# Fitting a helical minibinder to a plant dehydratase

How can a small protein cover a largely greasy helical surface while satisfying the polar groups scattered across it? That is the problem posed by this segment of very-long-chain (3R)-3-hydroxyacyl-CoA dehydratase from flowering plants (Mesangiospermae), where aromatic and aliphatic side chains lie among amides and charges.

The target sequence is: MAGVLSVLRRIYLTLYNWIVFFGWFQVFYLAVKTLKESGHEHVYDAVEKPLLLAQTAAILEVTLTMAM

The starting binder, with 93 residues and two helices facing the target, is: QEEEEEEEEELAEEILELAIQLNILTAEINLLINKLIEVYPASSGGGGGAAERRREIKEEAIEAAKAKIEVSNKLRKLLKKAKEKKARRRQQQ

In silico complex, binder last:
Amino acid sequence: MAGVLSVLRRIYLTLYNWIVFFGWFQVFYLAVKTLKESGHEHVYDAVEKPLLLAQTAAILEVTLTMAM
Amino acid sequence: QEEEEEEEEELAEEILELAIQLNILTAEINLLINKLIEVYPASSGGGGGAAERRREIKEEAIEAAKAKIEVSNKLRKLLKKAKEKKARRRQQQ
């Protein structure tokens, strides 16, 4: 049973790692799309949420990496 | 008029550059974490070289994550400045 917990931990860390990667790509895509469609005036409102996600994800990445 | 357009283009370019940096750092962290999971797991019984290599990769991943936080702070400040400039322009017409 100890091997099962180790495998589940590896799967969880791998999935988290890739979800963060694709989450950041989605943030970048939305920022670019907003710049093209709405212009510079609306960039702040559209990108502010990606910033919150960015800082939360970065804090979590540091914490998880330290626990590794 | 041209100055305003150049300032807006420079602002947009800096926003994109910081966003690109964040994605590059995220990709770097992704690769380093994958190495810690698959190539250098904590249970590795290799000699001192493997343990030292794992520690180096872990430290590199932490430094990249810290750099990502710094870049995100720069982007937050940049967007706050852009919001303040927009507010001033509305008041000055």
């Amino acid at each position: 049973m100890a091997g099962v917990l180790s495998v589940l931990r590896r799967i969880y860390l791998t999935l988290y790692n890739w979800i963060v990667f694709f989450g950041w790509f989605q943030v970048f895509y939305l920022a670019v799309k907003t710049l093209k469609e709405s212009g510079h005036e609306h960039v702040y409102d559209a990108v502010e949420k990606p910033l919150l996600l960015a800082q939360t994800a970065a804090i979590l990445e540091v914490t998880l990496t330290m626990a590794m | 008029q041209e100055e305003e357009e150049e300032e807006e283009e420079e602002l947009a370019e800096e926003i994109l550059e910081l966003a690109i940096q964040l994605n590059i750092l995220t990709a770097e962290i992704n690769l380093l974490i994958n190495k810690l999971i698959e190539v250098y797991p904590a249970s590795s019984g290799g000699g001192g070289g493997a343990a030292e290599r794992r520690r180096e990769i872990k430290e590199e991943a932490i430094e990249a994550a810290k750099a990502k936080i710094e870049v995100s702070n720069k982007l937050r400040k940049l967007l706050k400045k852009a919001k303040e400039k927009k507010a001033r322009r509305r008041q000055q017409q």

All structures and outcomes here are computed predictions, not measurements, and only experiments could confirm them. Each design is built on the current lead, the best so far, and compared with it.

## Around the target's Gln55, Glu61 and Arg10

What does N73V do on the binder's second helix, where Asn73 hydrogen-bonds to the target's Gln55? The calculation disfavors it and finds no reliable binding pose. Short, branched valine suits helices poorly and may offer too little surface to make up for the bond.

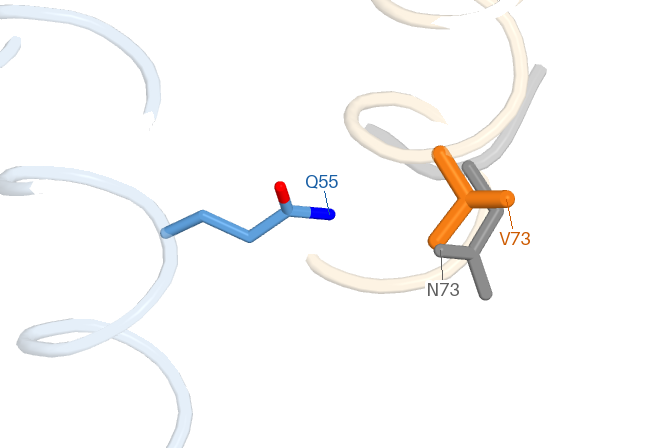
N73V beside the target's Gln55, with the old side chain gray, the new one orange and target residues blue. The close-ups each come from a single predicted structure, whose polar contacts are dashed; the text follows the consensus of the predictions, so the two can differ.

How does I29P+K66L fare, given that Ile29 in the first helix rests against the target's Glu61 and Lys66 in the second grazes its Val62? The pair underperforms in silico, leaving the complex uncertain. Proline breaks helical hydrogen bonding and is the likelier cause, but neither replacement is tested alone.

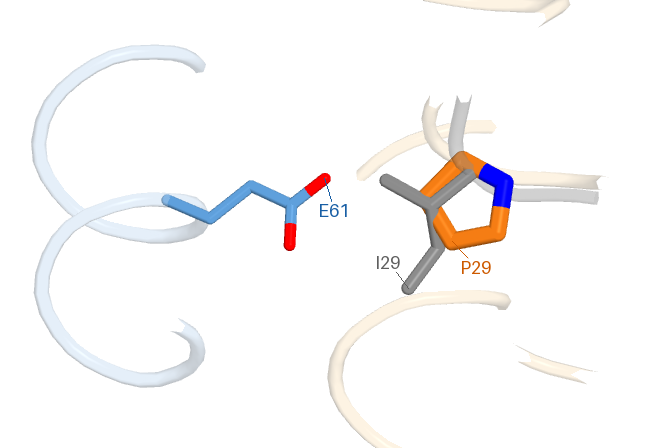
I29P near the target's Glu61.

What about P41S, at a binder loop proline that only brushes the target's Arg10? Predicted affinity falls, and no convincing pose emerges. So faint a contact does not explain this, though proline's rigidity may help shape the loop.

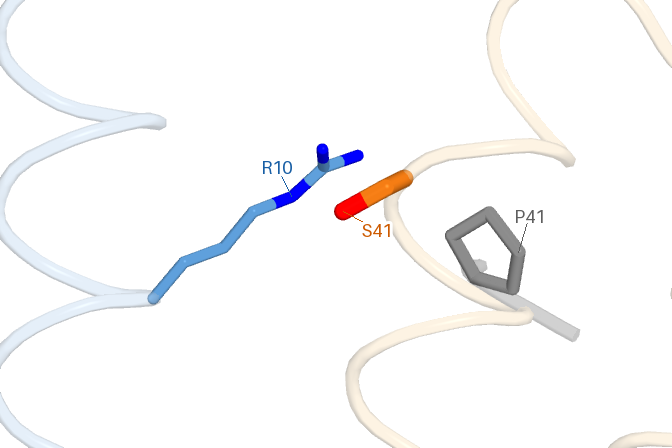
P41S near the target's Arg10, with the variant laid onto the earlier pose.

## His40, Phe28 and the end of the target chain

Early in the binder's first helix, Glu8 lies against the target's His40, so what comes of E8N? The calculation favors it, and it becomes the current lead. Asn8 keeps the packing and adds a hydrogen bond to His40, perhaps because its shorter, neutral amide is better placed to meet the ring.

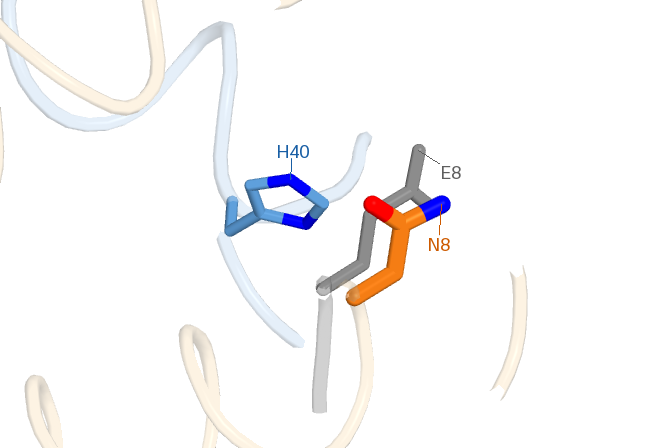
E8N beside the target's His40.

Lys58 in the binder's second helix lies along the target's Thr65, Met66 and Met68 and hydrogen-bonds to the Met66 backbone. What follows from K58E? Predicted affinity falls sharply, with no dependable pose. Lysine can donate a hydrogen bond to a backbone carbonyl, whereas negatively charged glutamate cannot and is probably repelled.

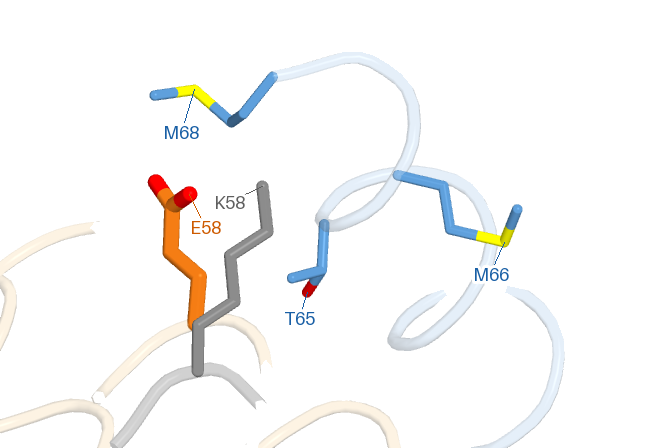
K58E with the target's Thr65, Met66 and Met68.

What happens with A19R, where the first helix's small Ala19 meets the target's Phe28? This design underperforms in silico. Arg19 still touches Phe28, and the binder's Ile15 joins it, but its Ile20 and Asn23 lose that ring and its Thr26 loses the target's Phe21. Despite some gains elsewhere, the bulky arginine seems to disturb a close fit against the aromatics.

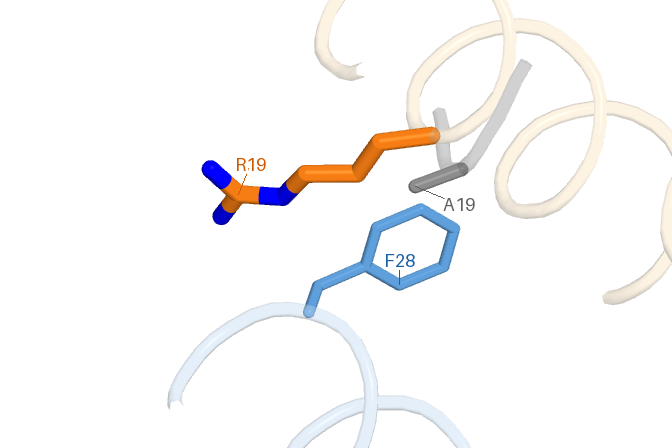
A19R at the target's Phe28, with the old binder laid onto the new pose.

How does I62V affect the second helix, whose Ile62 covers the target's Thr65 and Met66? It is disfavored by the calculation. Val62 reaches only Met66, and distant contacts shift, with gains at the target's Phe28, Trp24 and Leu51 and losses at its His40 and Tyr44. Isoleucine's extra carbon probably helps seat the helix.

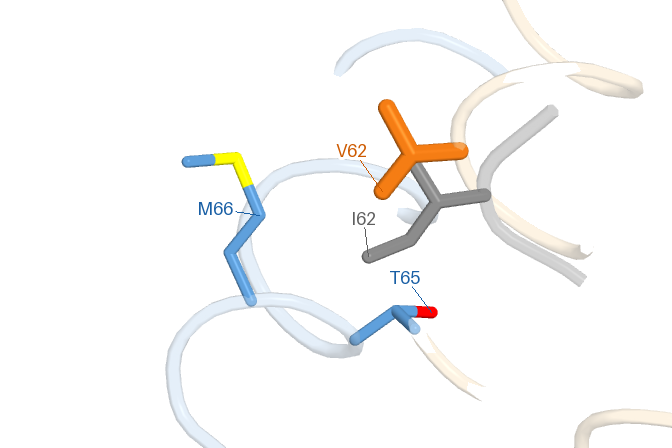
I62V with the target's Thr65 and Met66.

## The second helix over Gln55 and Met68

The binder's Asn73 still hydrogen-bonds to the target's Gln55, so how does N73F compare? It outperforms the current lead in silico and takes its place, retaining E8N. Phe73 packs against Gln55, and the binder's Lys83 gains contact with the target's Asp45. The hydrogen bond thus appears dispensable, and a broad ring may supply the surface that valine lacks.

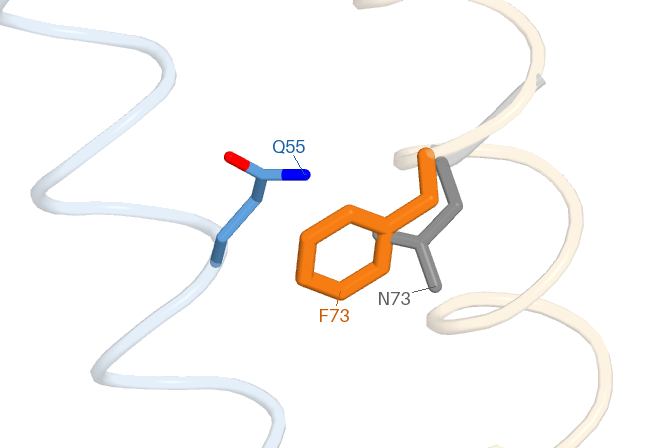
N73F beside the target's Gln55.

What does R54F+L75F bring, when the binder's Arg54 hydrogen-bonds to the backbone of the target's Met68 and its Leu75 has no steady partner? The prediction is essentially unchanged, so the current lead stays. Phe54 packs against Met68 and Phe75 reaches the target's Leu51, while the salt bridge from the binder's Glu38 to the target's Arg10 disappears. Gains and losses may cancel.

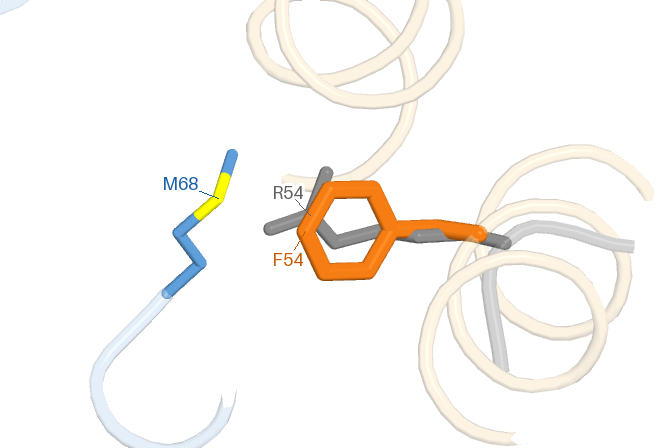
R54F at the target's Met68.

And R54F alone, replacing the same arginine bonded to the Met68 backbone? Predicted affinity falls. Phe54 again touches Met68 but cannot donate a hydrogen bond, and the binder's Lys58 loses its contact there. New contacts from the binder's Tyr40 to the target's Arg9 do not appear to compensate. The comparison suggests that L75F offsets this cost in the paired design.

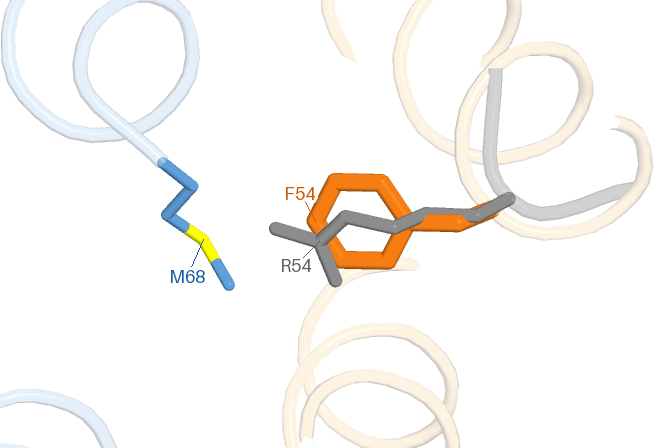
R54F alone beside the target's Met68.

## Around the target's Arg10, Tyr44 and Trp24

Ile37 in the binder's first helix contacts the target's Arg10 and Leu13, and Ala82 in the second contacts its His40. What is the effect of I37L+A82S? The calculation shows no clear preference, and the pair is not kept. Leu37 packs against the target's Leu13, Thr14 and Met68 and makes a backbone hydrogen bond with Arg10. Ser82 hydrogen-bonds to the His40 side chain and the backbone of His40 and Glu41. These added bonds may merely repay the cost of shedding water.

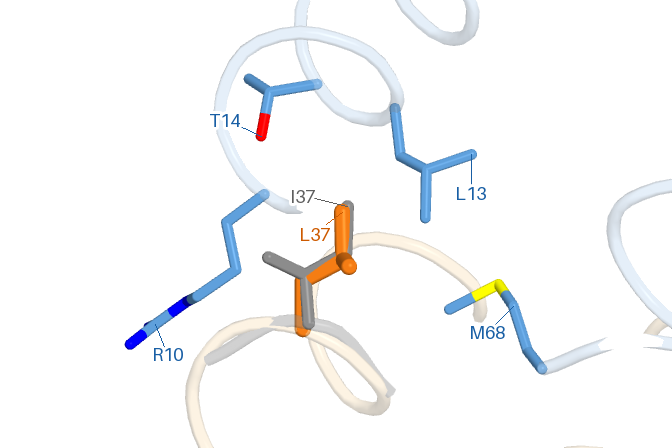
I37L among the target's Arg10, Leu13, Thr14 and Met68.

How about R76Q, where the second helix's Arg76 lies against the target's Tyr44 and Leu51 and hydrogen-bonds to its Gln55? Predicted affinity holds about level, and the current lead keeps arginine. Gln76 retains only the Leu51 contact, suggesting that arginine's other interactions add little on balance.

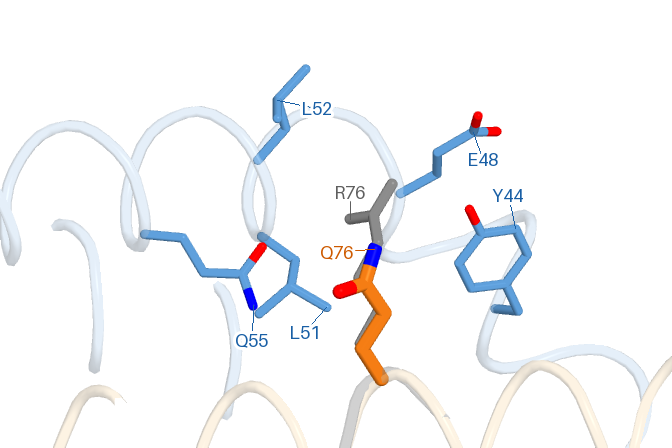
R76Q among the target's Tyr44, Glu48, Leu51, Leu52 and Gln55.

One helical turn along, the binder's Leu79 nestles against the target's Val43 and Tyr44. What does L79A do? It is strongly disfavored by the calculation, which yields no trustworthy pose. Alanine probably leaves a gap where leucine buries nonpolar surface.

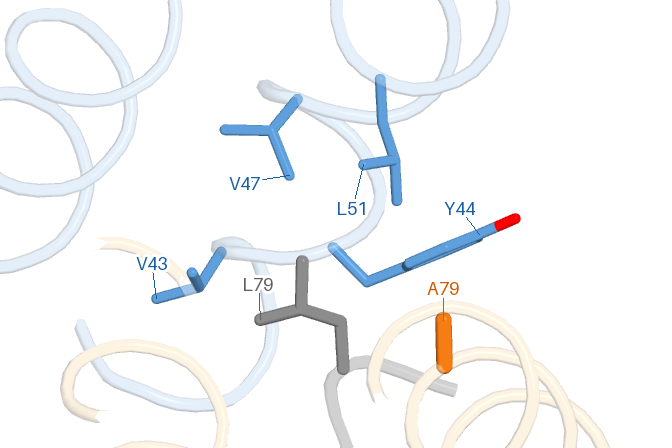
L79A with the target's Val43, Tyr44, Val47 and Leu51.

What comes of L22Y in the first helix, where Leu22 sits against the target's Trp24? The design underperforms by a wide margin in silico, and its placement becomes uncertain. Tyrosine's long, rigid ring and polar hydroxyl may not fit a space that suits leucine.

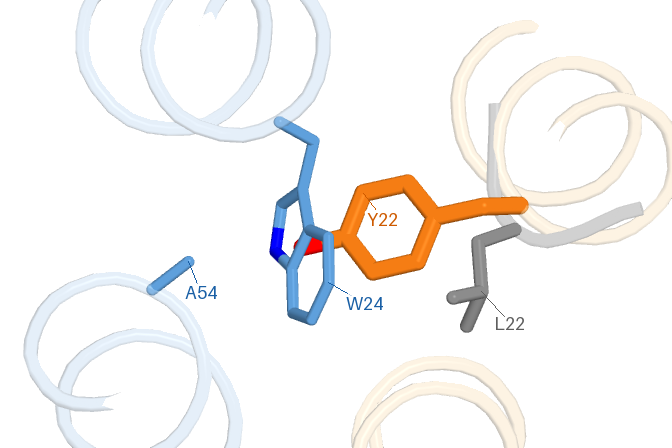
L22Y near the target's Trp24 and Ala54, with the variant laid onto the earlier pose.

## The His40 and Arg10 edges

How does A82S+K86G fare on the second helix, where Ala82 touches the target's His40 and Lys86 its Glu41? Predicted affinity rises, and both replacements enter the current lead. Ser82 forms the same hydrogen bonds to His40 and Glu41 as before, Gly86 scarcely reaches Glu41, and the binder's Lys83 gains the target's Tyr44. Removing the long lysine may let the helix settle around the serine, but neither replacement is isolated, so the credit belongs to the pair.

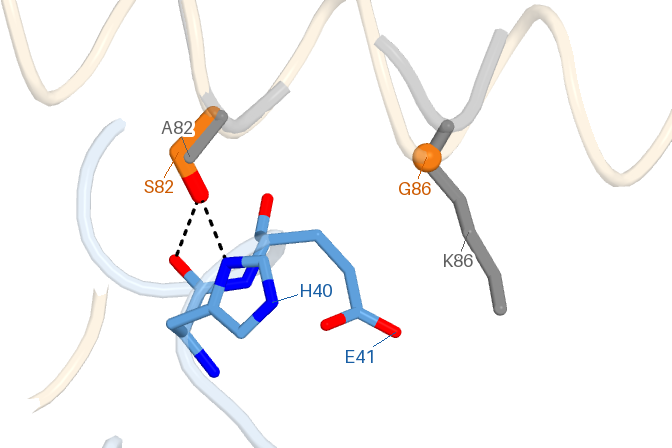
A82S+K86G beside the target's His40 and Glu41.

What does I37L do alone, with the binder's Ile37 still against the target's Arg10 and Leu13? It performs about equally in silico and is not adopted. Leu37 keeps Leu13 and trades Arg10 for the target's Thr14 and Met68, while the binder's Ile33 gains the target's Thr65. Either aliphatic shape seems adequate here.

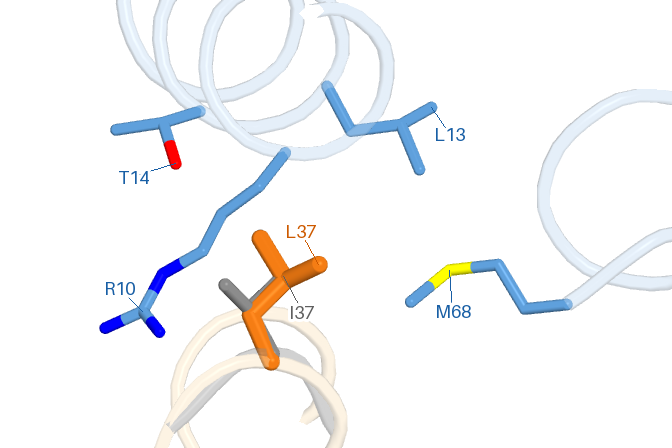
I37L alone with the target's Arg10, Leu13, Thr14 and Met68.

## What the target asks of a binder

The best design carries E8N+N73F+A82S+K86G and far outperforms the starting binder in silico, with a confidently modelled interface.

Its sequence is: QEEEEEENEELAEEILELAIQLNILTAEINLLINKLIEVYPASSGGGGGAAERRREIKEEAIEAAKAKIEVSFKLRKLLKKSKEKGARRRQQQ

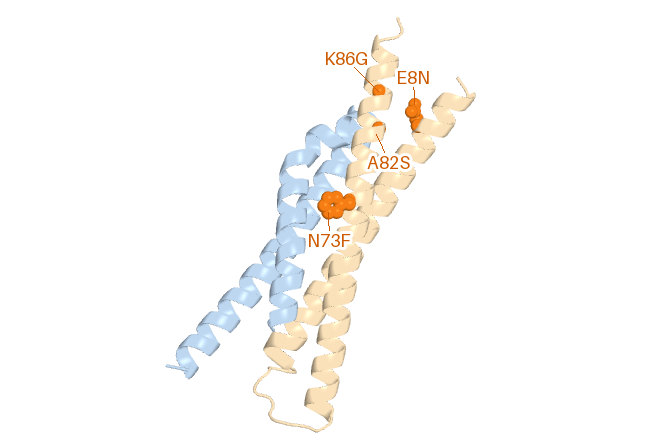
The whole final complex, with the target pale blue, the binder pale orange and side chains that differ from the start as orange spheres.

The predictions favor closely fitted nonpolar side chains on the binder: Leu22 against the target's Trp24, Leu79 against Val43 and Tyr44, Ile62 across Thr65 and Met66, small Ala19 at Phe28, and broad Phe73 over Gln55. Binder position 37 accepts isoleucine or leucine, and position 76 arginine or glutamine.

Among polar contacts, they favor the binder's Lys58 and Arg54 as donors to the target backbone at Met66 and Met68, and Asn8 and Ser82 around the target's His40, the serine in company with Gly86. The model also shows the binder's Asn30 and Asn34 bonding to the target's Asn17, and salt bridges from the binder's Glu38, Lys68 and Lys83 to the target's Arg10, Glu61 and Asp45, though these positions are untested.

The calculations weigh most heavily against reversing the charge at binder position 58, shrinking Leu79 to alanine and enlarging Leu22 to tyrosine. They also discourage arginine at 19, valine at 62 or 73, phenylalanine at 54 on its own, serine in place of the loop's Pro41 and, less certainly, proline within the first helix.